Q: The target is the chi subunit of DNA polymerase III from Pseudomonadota: MGDVYFYHLTRSPLEVTLPMLVERSLRAGWHVAIRARDRERLGWLDEKLWLGPDDGFLAHGIAGGPHDALQPVLLTTGQERANDAQCLMAVDGAAVNASECADLARVCILFDGNDAAAVDRARGQWKELTDAGAGAQYWSEEGGGWRKKAEKQPG

The starting design is a 64-residue minibinder: SVREQIEDVLAESRIKKRMARDTWYYDNSPGAGARLISLFIEVFQLLAKLKVLKQELKELEAAQ

Predicted starting complex, target first:
């Protein structure tokens, strides 16, 4: 059981940070589920991942088709993990259950640090999940790099 | 040349990536799952070759 990781996005936008985290998760041997709140946002993310750098490849697709179990990375607006993902990446305020933090190897919550409403939602998620016993880490980009700003131990 | 080999590998990888996306979204036939896995493997093999070629180019340029 791992900590839930909160990424306060400012300098590096979602389409830069998310692929990096996905790649790290795949290297760890995990399949990934990316959860967003709406379908238009999923389509945008899917396109960005397919248009990624020429020297990289993140095998991925939007969930709901006949091949979901084969895909290392699934994008969804639901709570399913048809590829048996051990890593969940919630974007745009997508809900995360405390049981997922307990059961999964990694949970990441990425939010737009320049959007006050997104920051408020993330603070609410932090409180809810840590009150339920999850360990948590809060990361932000300062001085040209990612830096851990806060940590809460599980329990 | 090493630069030409790099361009060839990049071009082939782009084709295979597009084929994989098309298979994912549009191919529901019984063999499509196996084709998708094969395409993933091909892309990763091309990227591994690309990494070797880029290292070779870097070493050649440093020697000059």
């Amino acid at each position: 059981m791992g900590d839930v990781y909160f990424y306060h996005l400012t300098r590096s936008p979602l389409e830069v940070t998310l692929p990096m985290l996905v790649e790290r998760s795949l290297r760890a041997g995990w399949h990934v589920a990316i959860r967003a709140r709406d379908r238009e946002r999923l389509g945008w993310l899917d396109e960005k991942l397919w248009l990624g750098p020429d020297d990289g490849f993140l095998a991925h697709g939007i969930a709901g088709g006949p091949h979901d179990a084969l895909q290392p990375v699934l994008l969804t607006t639901g709570q399913e993990r048809a590829n048996d993902a051990q890593c969940l990446m919630a974007v745009d305020g997508a809900a995360v259950n405390a049981s997922e933090c307990a059961d999964l190897a990694r949970v990441c919550i990425l939010f737009d640090g320049n959007d006050a409403a997104a920051v408020d939602r993330a603070r609410g998620q932090w409180k809810e999940l840590t009150d339920a016993g999850a360990g948590a880490q809060y990361w932000s980009e300062e001085g040209g790099g990612w830096r851990k700003k806060a940590e809460k131990q599980p329990g | 040349s090493v630069r030409e080999q790099i361009e060839d590998v990049l071009a082939e990888s782009r084709i295979k990536k597009r084929m994989a996306r098309d298979t994912w979204y549009y191919d529901n036939s019984p063999g499509a799952g196996a084709r998708l896995i094969s395409l993933f493997i091909e892309v990763f093999q091309l990227l591994a070759k690309l990494k070797v070629l880029k290292q070779e180019l870097k070493e050649l340029e440093a020697a000059q």

Where do they meet?

A: Two binder helices and their connecting loop cover a site made largely of target loops. The target offers acidic Asp46, Asp54 and Asp55, aromatic Trp50 and Phe57, and a patch around Gly61, His67 and Gln71. All structures and binding changes here come from computational predictions, not measurements.

Q: Is binding preserved, improved, or reduced following K17N in the binder?

A: Reduced, the prediction says. In helix 1, Lys17 hydrogen-bonds to the backbone of target Asp54 and Gly56 and rests against Phe57. Asparagine is probably too short to do the same, though the variant cannot be placed reliably. The starting design remains our reference, the best so far.

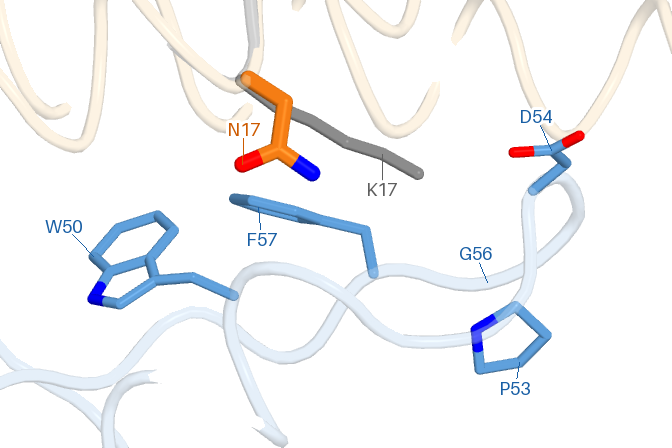
K17N is shown with the old side chain gray, the new one orange, and target residues including Asp54, Gly56 and Phe57 blue. Here and below, any dashes link polar atoms that lie close in one sampled model; some don't hold up in repeat predictions, and the text doesn't count them.

Q: How would binding shift if the binder took on D27S?

A: It would probably not shift. The binder's loop residue Asp27 hydrogen-bonds through its backbone to target His67, which serine only grazes. That bond seems dispensable here, and the reference stays.

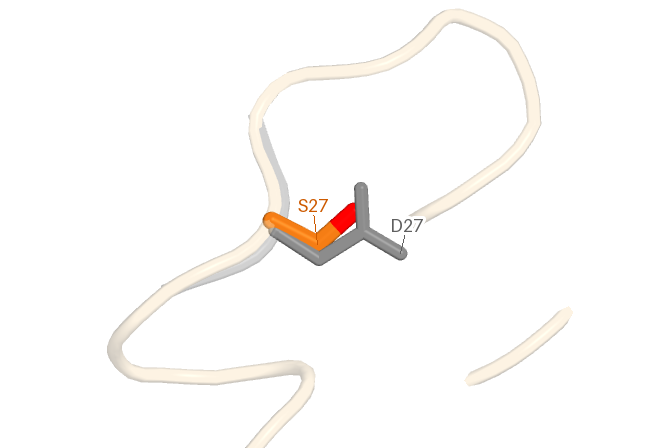
D27S is shown with no target residue near enough to draw.

Q: True or false: compared with the reference, W24F with A32T changes binding very little.

A: False; predicted binding improves. In helix 1, Phe24 keeps tryptophan's contacts with target Gly61, His67 and Gln71, but gives up Asp68, Leu74 and a hydrogen bond to the Ile62 backbone. In helix 2, Thr32 meets target His67 more fully than alanine, while binder Leu36 moves from target His67 to Leu70. The smaller ring may fit better, but this pair alone cannot assign credit. Both mutations carry forward.

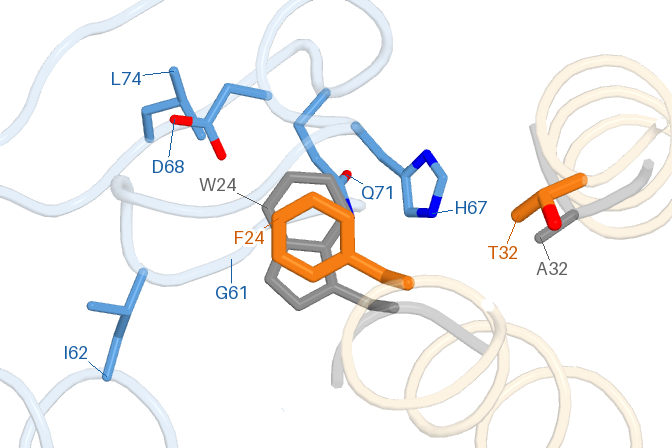
W24F and A32T are shown near target Gly61, His67 and Gln71.

Q: Is binding preserved, improved, or reduced following F24S with G33W?

A: Greatly reduced, by prediction, with no dependable bound arrangement. Serine removes the ring lying against target Gly61, His67 and Gln71, while tryptophan adds bulk where binder Gly33 just brushes target Leu70. Lost packing, crowding or both could be responsible, and neither mutation is kept.

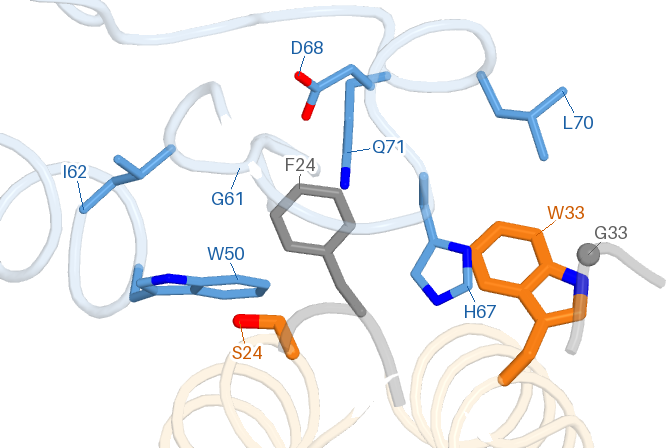
F24S and G33W are shown near target Gly61, His67, Leu70 and Gln71.

Q: How would binding shift with L36F?

A: It would likely weaken. Phenylalanine keeps the leucine's contact with target Leu70 and adds Gln71. Elsewhere, binder Phe40 gains target Pro72, but binder Leu47 loses target Phe57. The larger side chain may unsettle how helix 2 sits, and leucine stays.

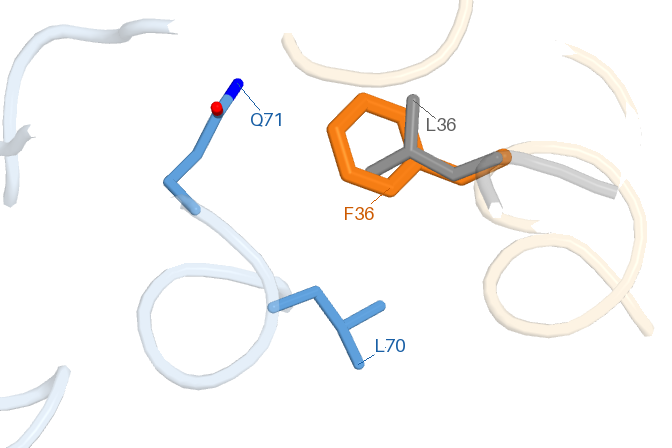
L36F is shown beside target Leu70 and Gln71.

Q: True or false: F24W with F40N changes binding very little.

A: False; modelled binding deteriorates. Tryptophan recovers its original contacts, including the bond to the target's Ile62 backbone. In helix 2, Phe40 covers target Phe57 and Ala59, whereas the smaller, polar asparagine reaches only Phe57. Either mutation could contribute, and both are dropped.

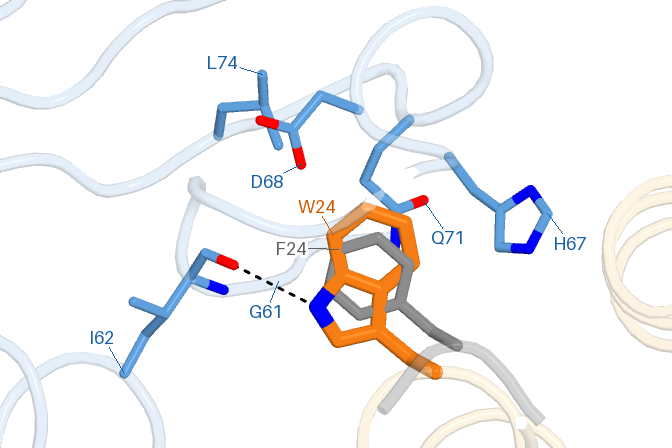
F24W is shown among target Ile62, His67, Asp68, Gln71 and Leu74.

Q: Is binding preserved, improved, or reduced following T32A?

A: Improved, in the prediction. Binder Ala32 largely gives up threonine's contact with target His67, while binder Phe24 gains target Ile62, perhaps because the ring has room to settle. This new reference differs from the start only by W24F, which isolates that mutation as beneficial.

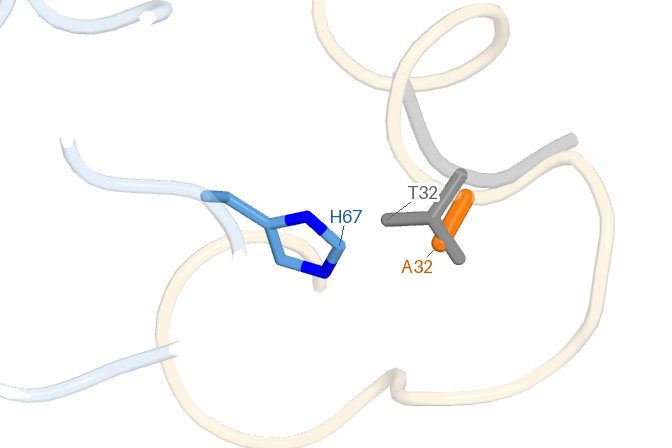
T32A is shown beside target His67.

Q: How would binding shift if the binder took on A20Y and D27H?

A: It would probably strengthen. In the reference, helix 1's Ala20 has no consistent contact. Tyrosine reaches target Phe57, Ala59 and Gln71 and hydrogen-bonds to Gln71, so a ring with a polar tip seems to suit this mixed surface. Binder His27 keeps the backbone bond to target His67. Binder Leu36 also gains that histidine, while binder Phe24 and Leu47 lose target Ile62 and Phe57, respectively. Tyrosine is a plausible cause, though not isolated, and both mutations enter the reference.

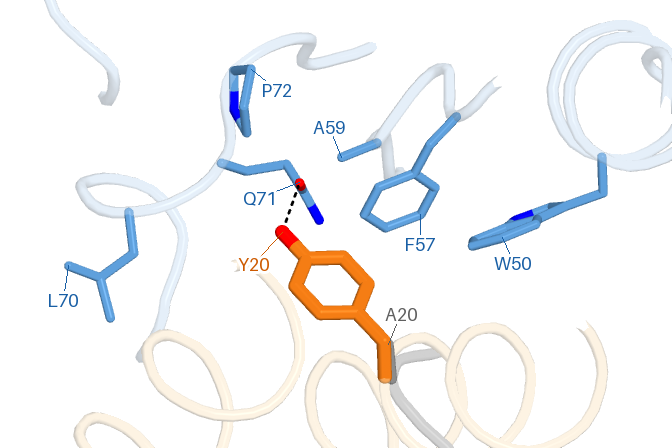
A20Y is shown near target Phe57, Ala59 and Gln71.

Q: True or false: H27L with L47K changes binding very little.

A: False; binding is expected to deteriorate. Binder Leu27 retains the backbone bond to target His67. In helix 2, however, Leu47 lies against target Asp55 and Gly56, whereas lysine only skims Asp55 and Phe57 and forms no salt bridge. Lost packing may explain the decline, and the reference stands.

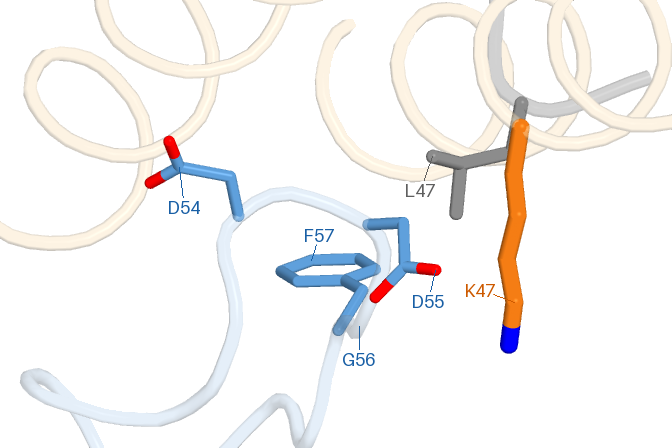
L47K is shown near target Asp55, Gly56 and Phe57.

Q: Is binding preserved, improved, or reduced following R21Y with F40W?

A: Reduced, as modelled. In helix 1, Arg21 forms a salt bridge with target Asp46 and leans on Trp50. Tyrosine keeps Trp50, adds target Phe57, and hydrogen-bonds to target His60 and the Leu58 backbone, but loses the charge pair. Binder Trp40 keeps target Phe57 while losing Ala59 and Pro72. The gains apparently cannot offset the losses, and neither mutation stays.

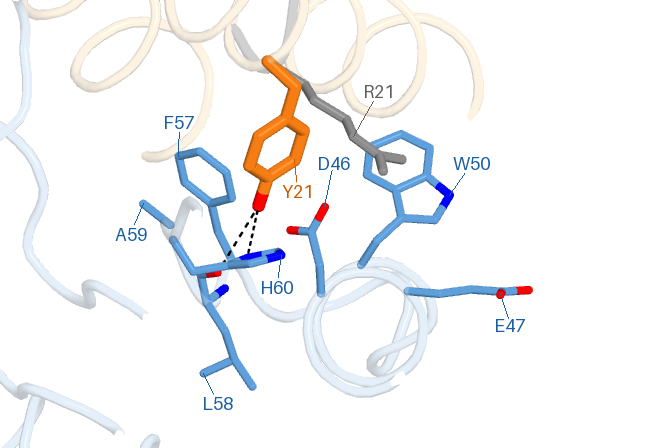
R21Y is shown near target Asp46, Trp50, Leu58 and His60.

Q: How would binding shift with N28S and P30S?

A: It would probably stay level. Both sit in the binder's loop. Position 28 only brushes target Pro66 and His67 with either side chain, and position 30 makes no lasting contact, so there seems little to lose. The reference is unchanged.

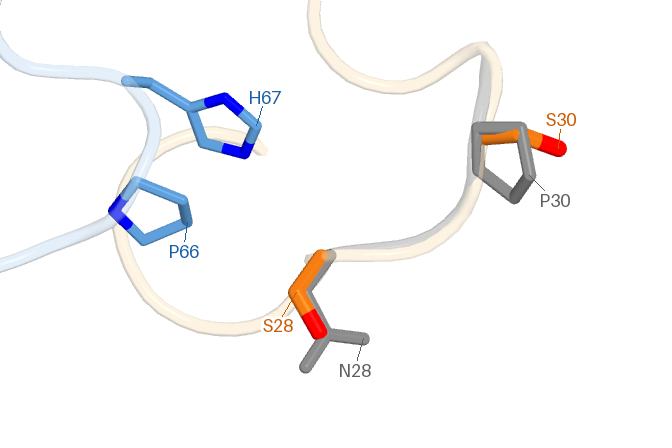
N28S and P30S are shown with target Pro66 and His67.

Q: True or false: L10K with N28S changes binding very little.

A: True, by prediction. In helix 1, Lys10 rests against target Asp54 as leucine does, without forming a salt bridge, and binder Ser28 again grazes target Pro66 and His67. Merely placing opposite charges nearby seems insufficient, and neither mutation is adopted.

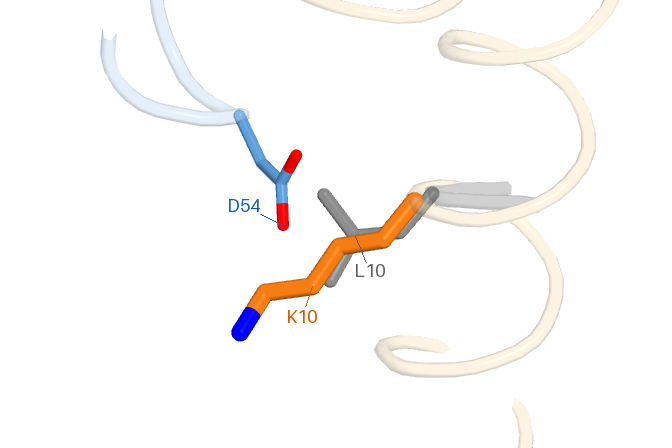
L10K is shown beside target Asp54.

Q: Is binding preserved, improved, or reduced following F24Q?

A: Reduced, the model suggests. Glutamine keeps target Gln71 but loses Gly61 and His67. Despite some new contacts elsewhere, binder Arg21 loses its salt bridge to target Asp46, and binder Tyr25 loses its packing and backbone bond with target Ile62. The ring may help position its neighbours, and it stays.

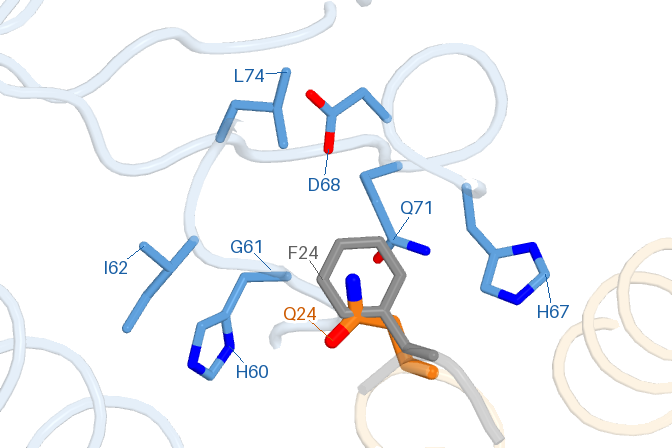
F24Q is shown near target Gly61, Ile62, His67 and Gln71.

Q: How would binding shift if the binder took on N28F?

A: It would probably not move. Phenylalanine settles against target Pro66, which asparagine hardly reaches, and binder Arg14 adds packing with target Asp54. These extra contacts bring no evident benefit, so the reference keeps asparagine.

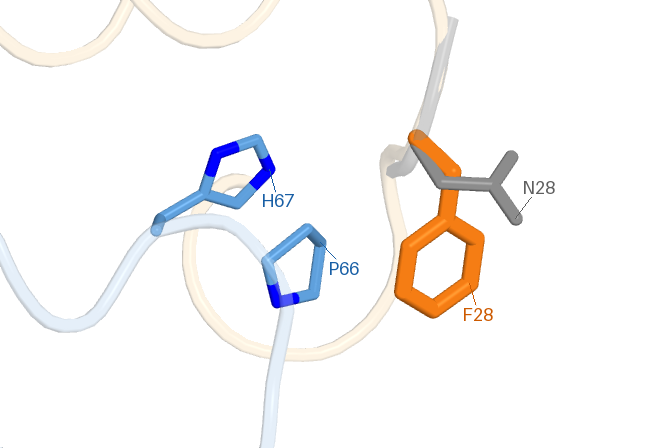
N28F is shown beside target Pro66 and His67.

Q: True or false: L10K with F44K changes binding very little.

A: True, as computed. Binder position 10 still meets target Asp54. In helix 2, Lys44 loses most of phenylalanine's contact with target Phe57, but binder Leu47 picks up that ring, possibly compensating. The reference holds.

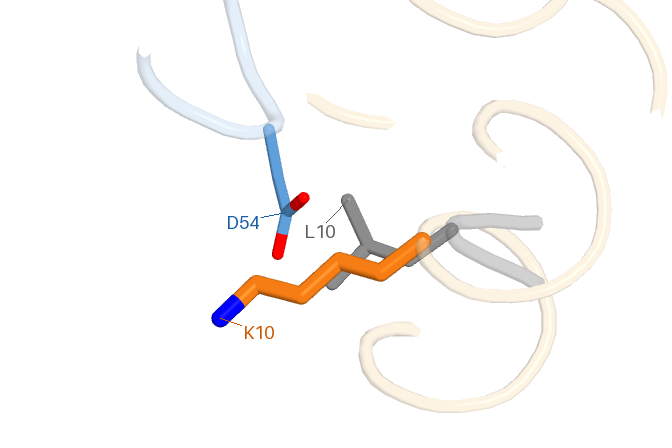
L10K is shown next to target Asp54.

Q: Is binding preserved, improved, or reduced following Y20L with F24M?

A: Sharply reduced, in the prediction, and the binder has no reliable placement. The pair removes the rings that span target Phe57, Ala59, Gly61, His67 and Gln71, along with tyrosine's hydrogen bond. Hydrophobicity alone seems inadequate, though the two effects cannot be separated. Both rings stay.

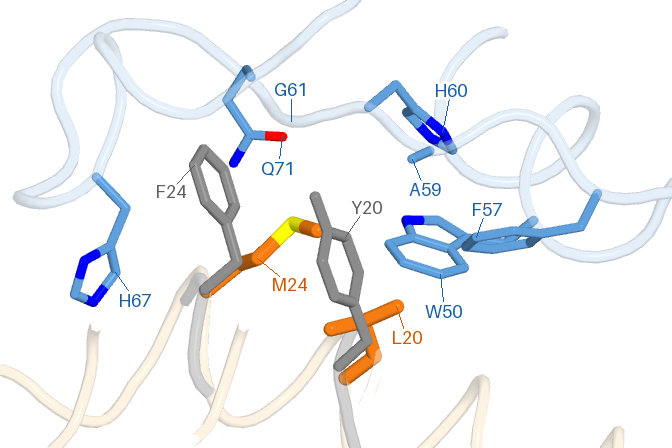
Y20L and F24M are shown near target Phe57, Ala59, His67 and Gln71.

Q: How would binding shift with Y20A and F40S?

A: It would likely weaken. Binder Ala20 gives up target Phe57, Ala59 and Gln71 and merely grazes Trp50. Binder Ser40 keeps target Phe57 but loses Ala59 and Pro72. Shrinking both probably leaves their shared patch underfilled, and the pair is dropped.

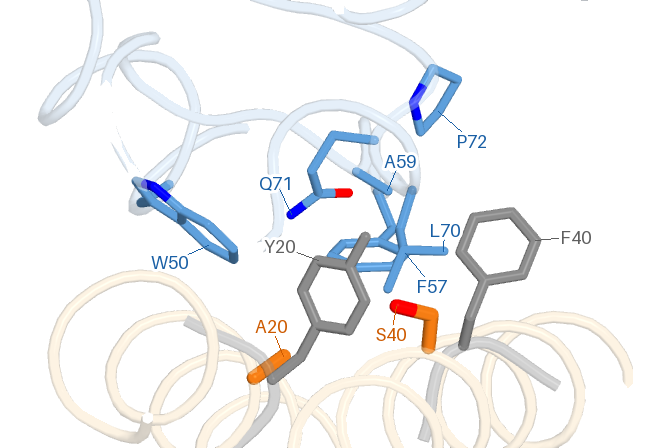
Y20A and F40S are shown near target Phe57, Ala59, Gln71 and Pro72.

Q: True or false: R21F with F40W changes binding very little.

A: False; predicted binding deteriorates. Binder Phe21 keeps target Trp50 but cannot form arginine's salt bridge to Asp46, and binder Trp40 again loses target Ala59 and Pro72. Since both arginine replacements come with F40W, the salt bridge's own value remains uncertain. The reference stays.

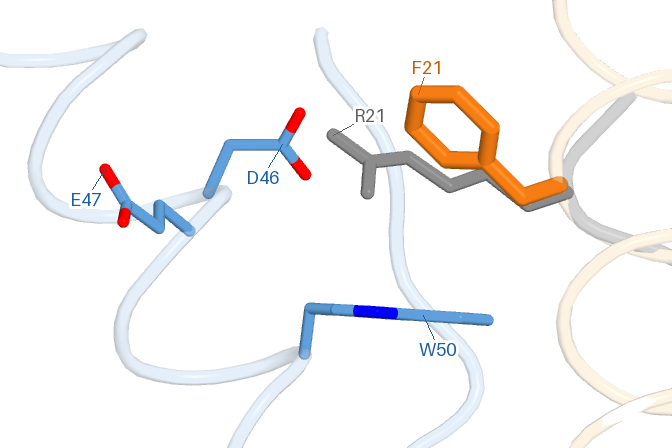
R21F is shown near target Asp46, Glu47 and Trp50.

Q: Is binding preserved, improved, or reduced following V43L with L47F?

A: Greatly reduced, as modelled. In helix 2, position 43 still touches target Phe57, and position 47 adds that ring to target Asp55 and Gly56. Yet binder Lys17 loses its bond to the target's Asp54 backbone, and binder Phe44 loses target Phe57. The added bulk may disturb the fit against this loop, and neither mutation is kept.

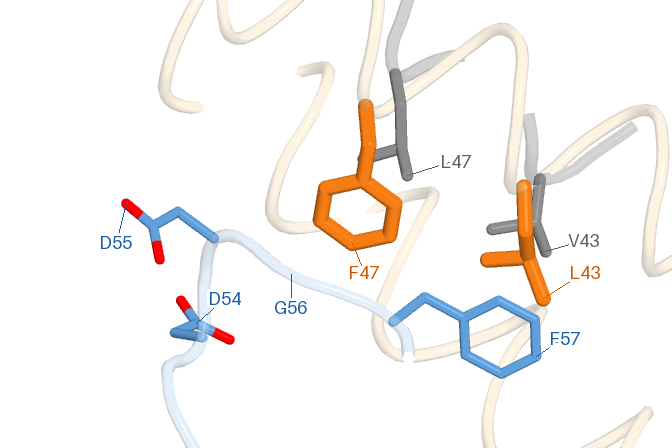
V43L and L47F are shown near target Asp54, Asp55, Gly56 and Phe57.

Q: Which design comes out best overall?

A: The one carrying A20Y, W24F and D27H, with a confidently modelled interface and far better predicted binding than the start: SVREQIEDVLAESRIKKRMYRDTFYYHNSPGAGARLISLFIEVFQLLAKLKVLKQELKELEAAQ

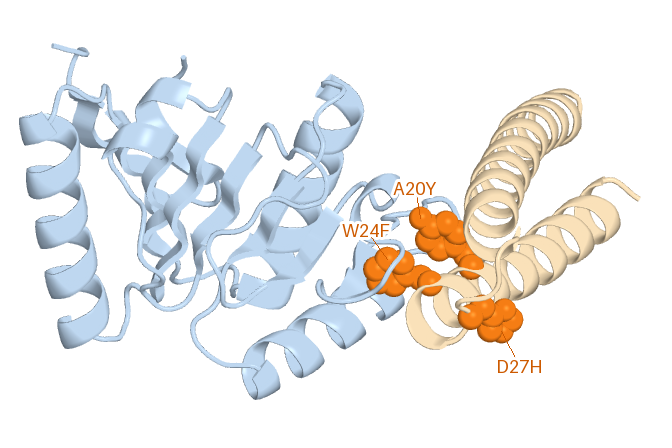
The final complex is shown with the target pale blue, the binder pale orange, and side chains changed from the start as orange spheres.

Q: What does this target want from a binder?

A: The predictions favor an aromatic core on the binder: Tyr20 and Phe40 over target Phe57 and Ala59, with the tyrosine bonding to target Gln71, and Phe24 against target Gly61, His67 and Gln71. Evidence is cleanest at position 24, where phenylalanine outperforms tryptophan and glutamine; positions 20 and 40 change only in paired mutations.

Around that core, they favor long, positive binder side chains: Lys17 for the target's loop backbone and, less certainly, Arg21 for target Asp46. They also favor modest nonpolar ones along helix 2, namely Ala32, Leu36, Val43 and Leu47. Binder positions 10, 27, 28, 30 and 44 appear more forgiving. They disfavor stripping the core rings, shortening Lys17, or enlarging those helix 2 side chains, even when the extra bulk adds contacts.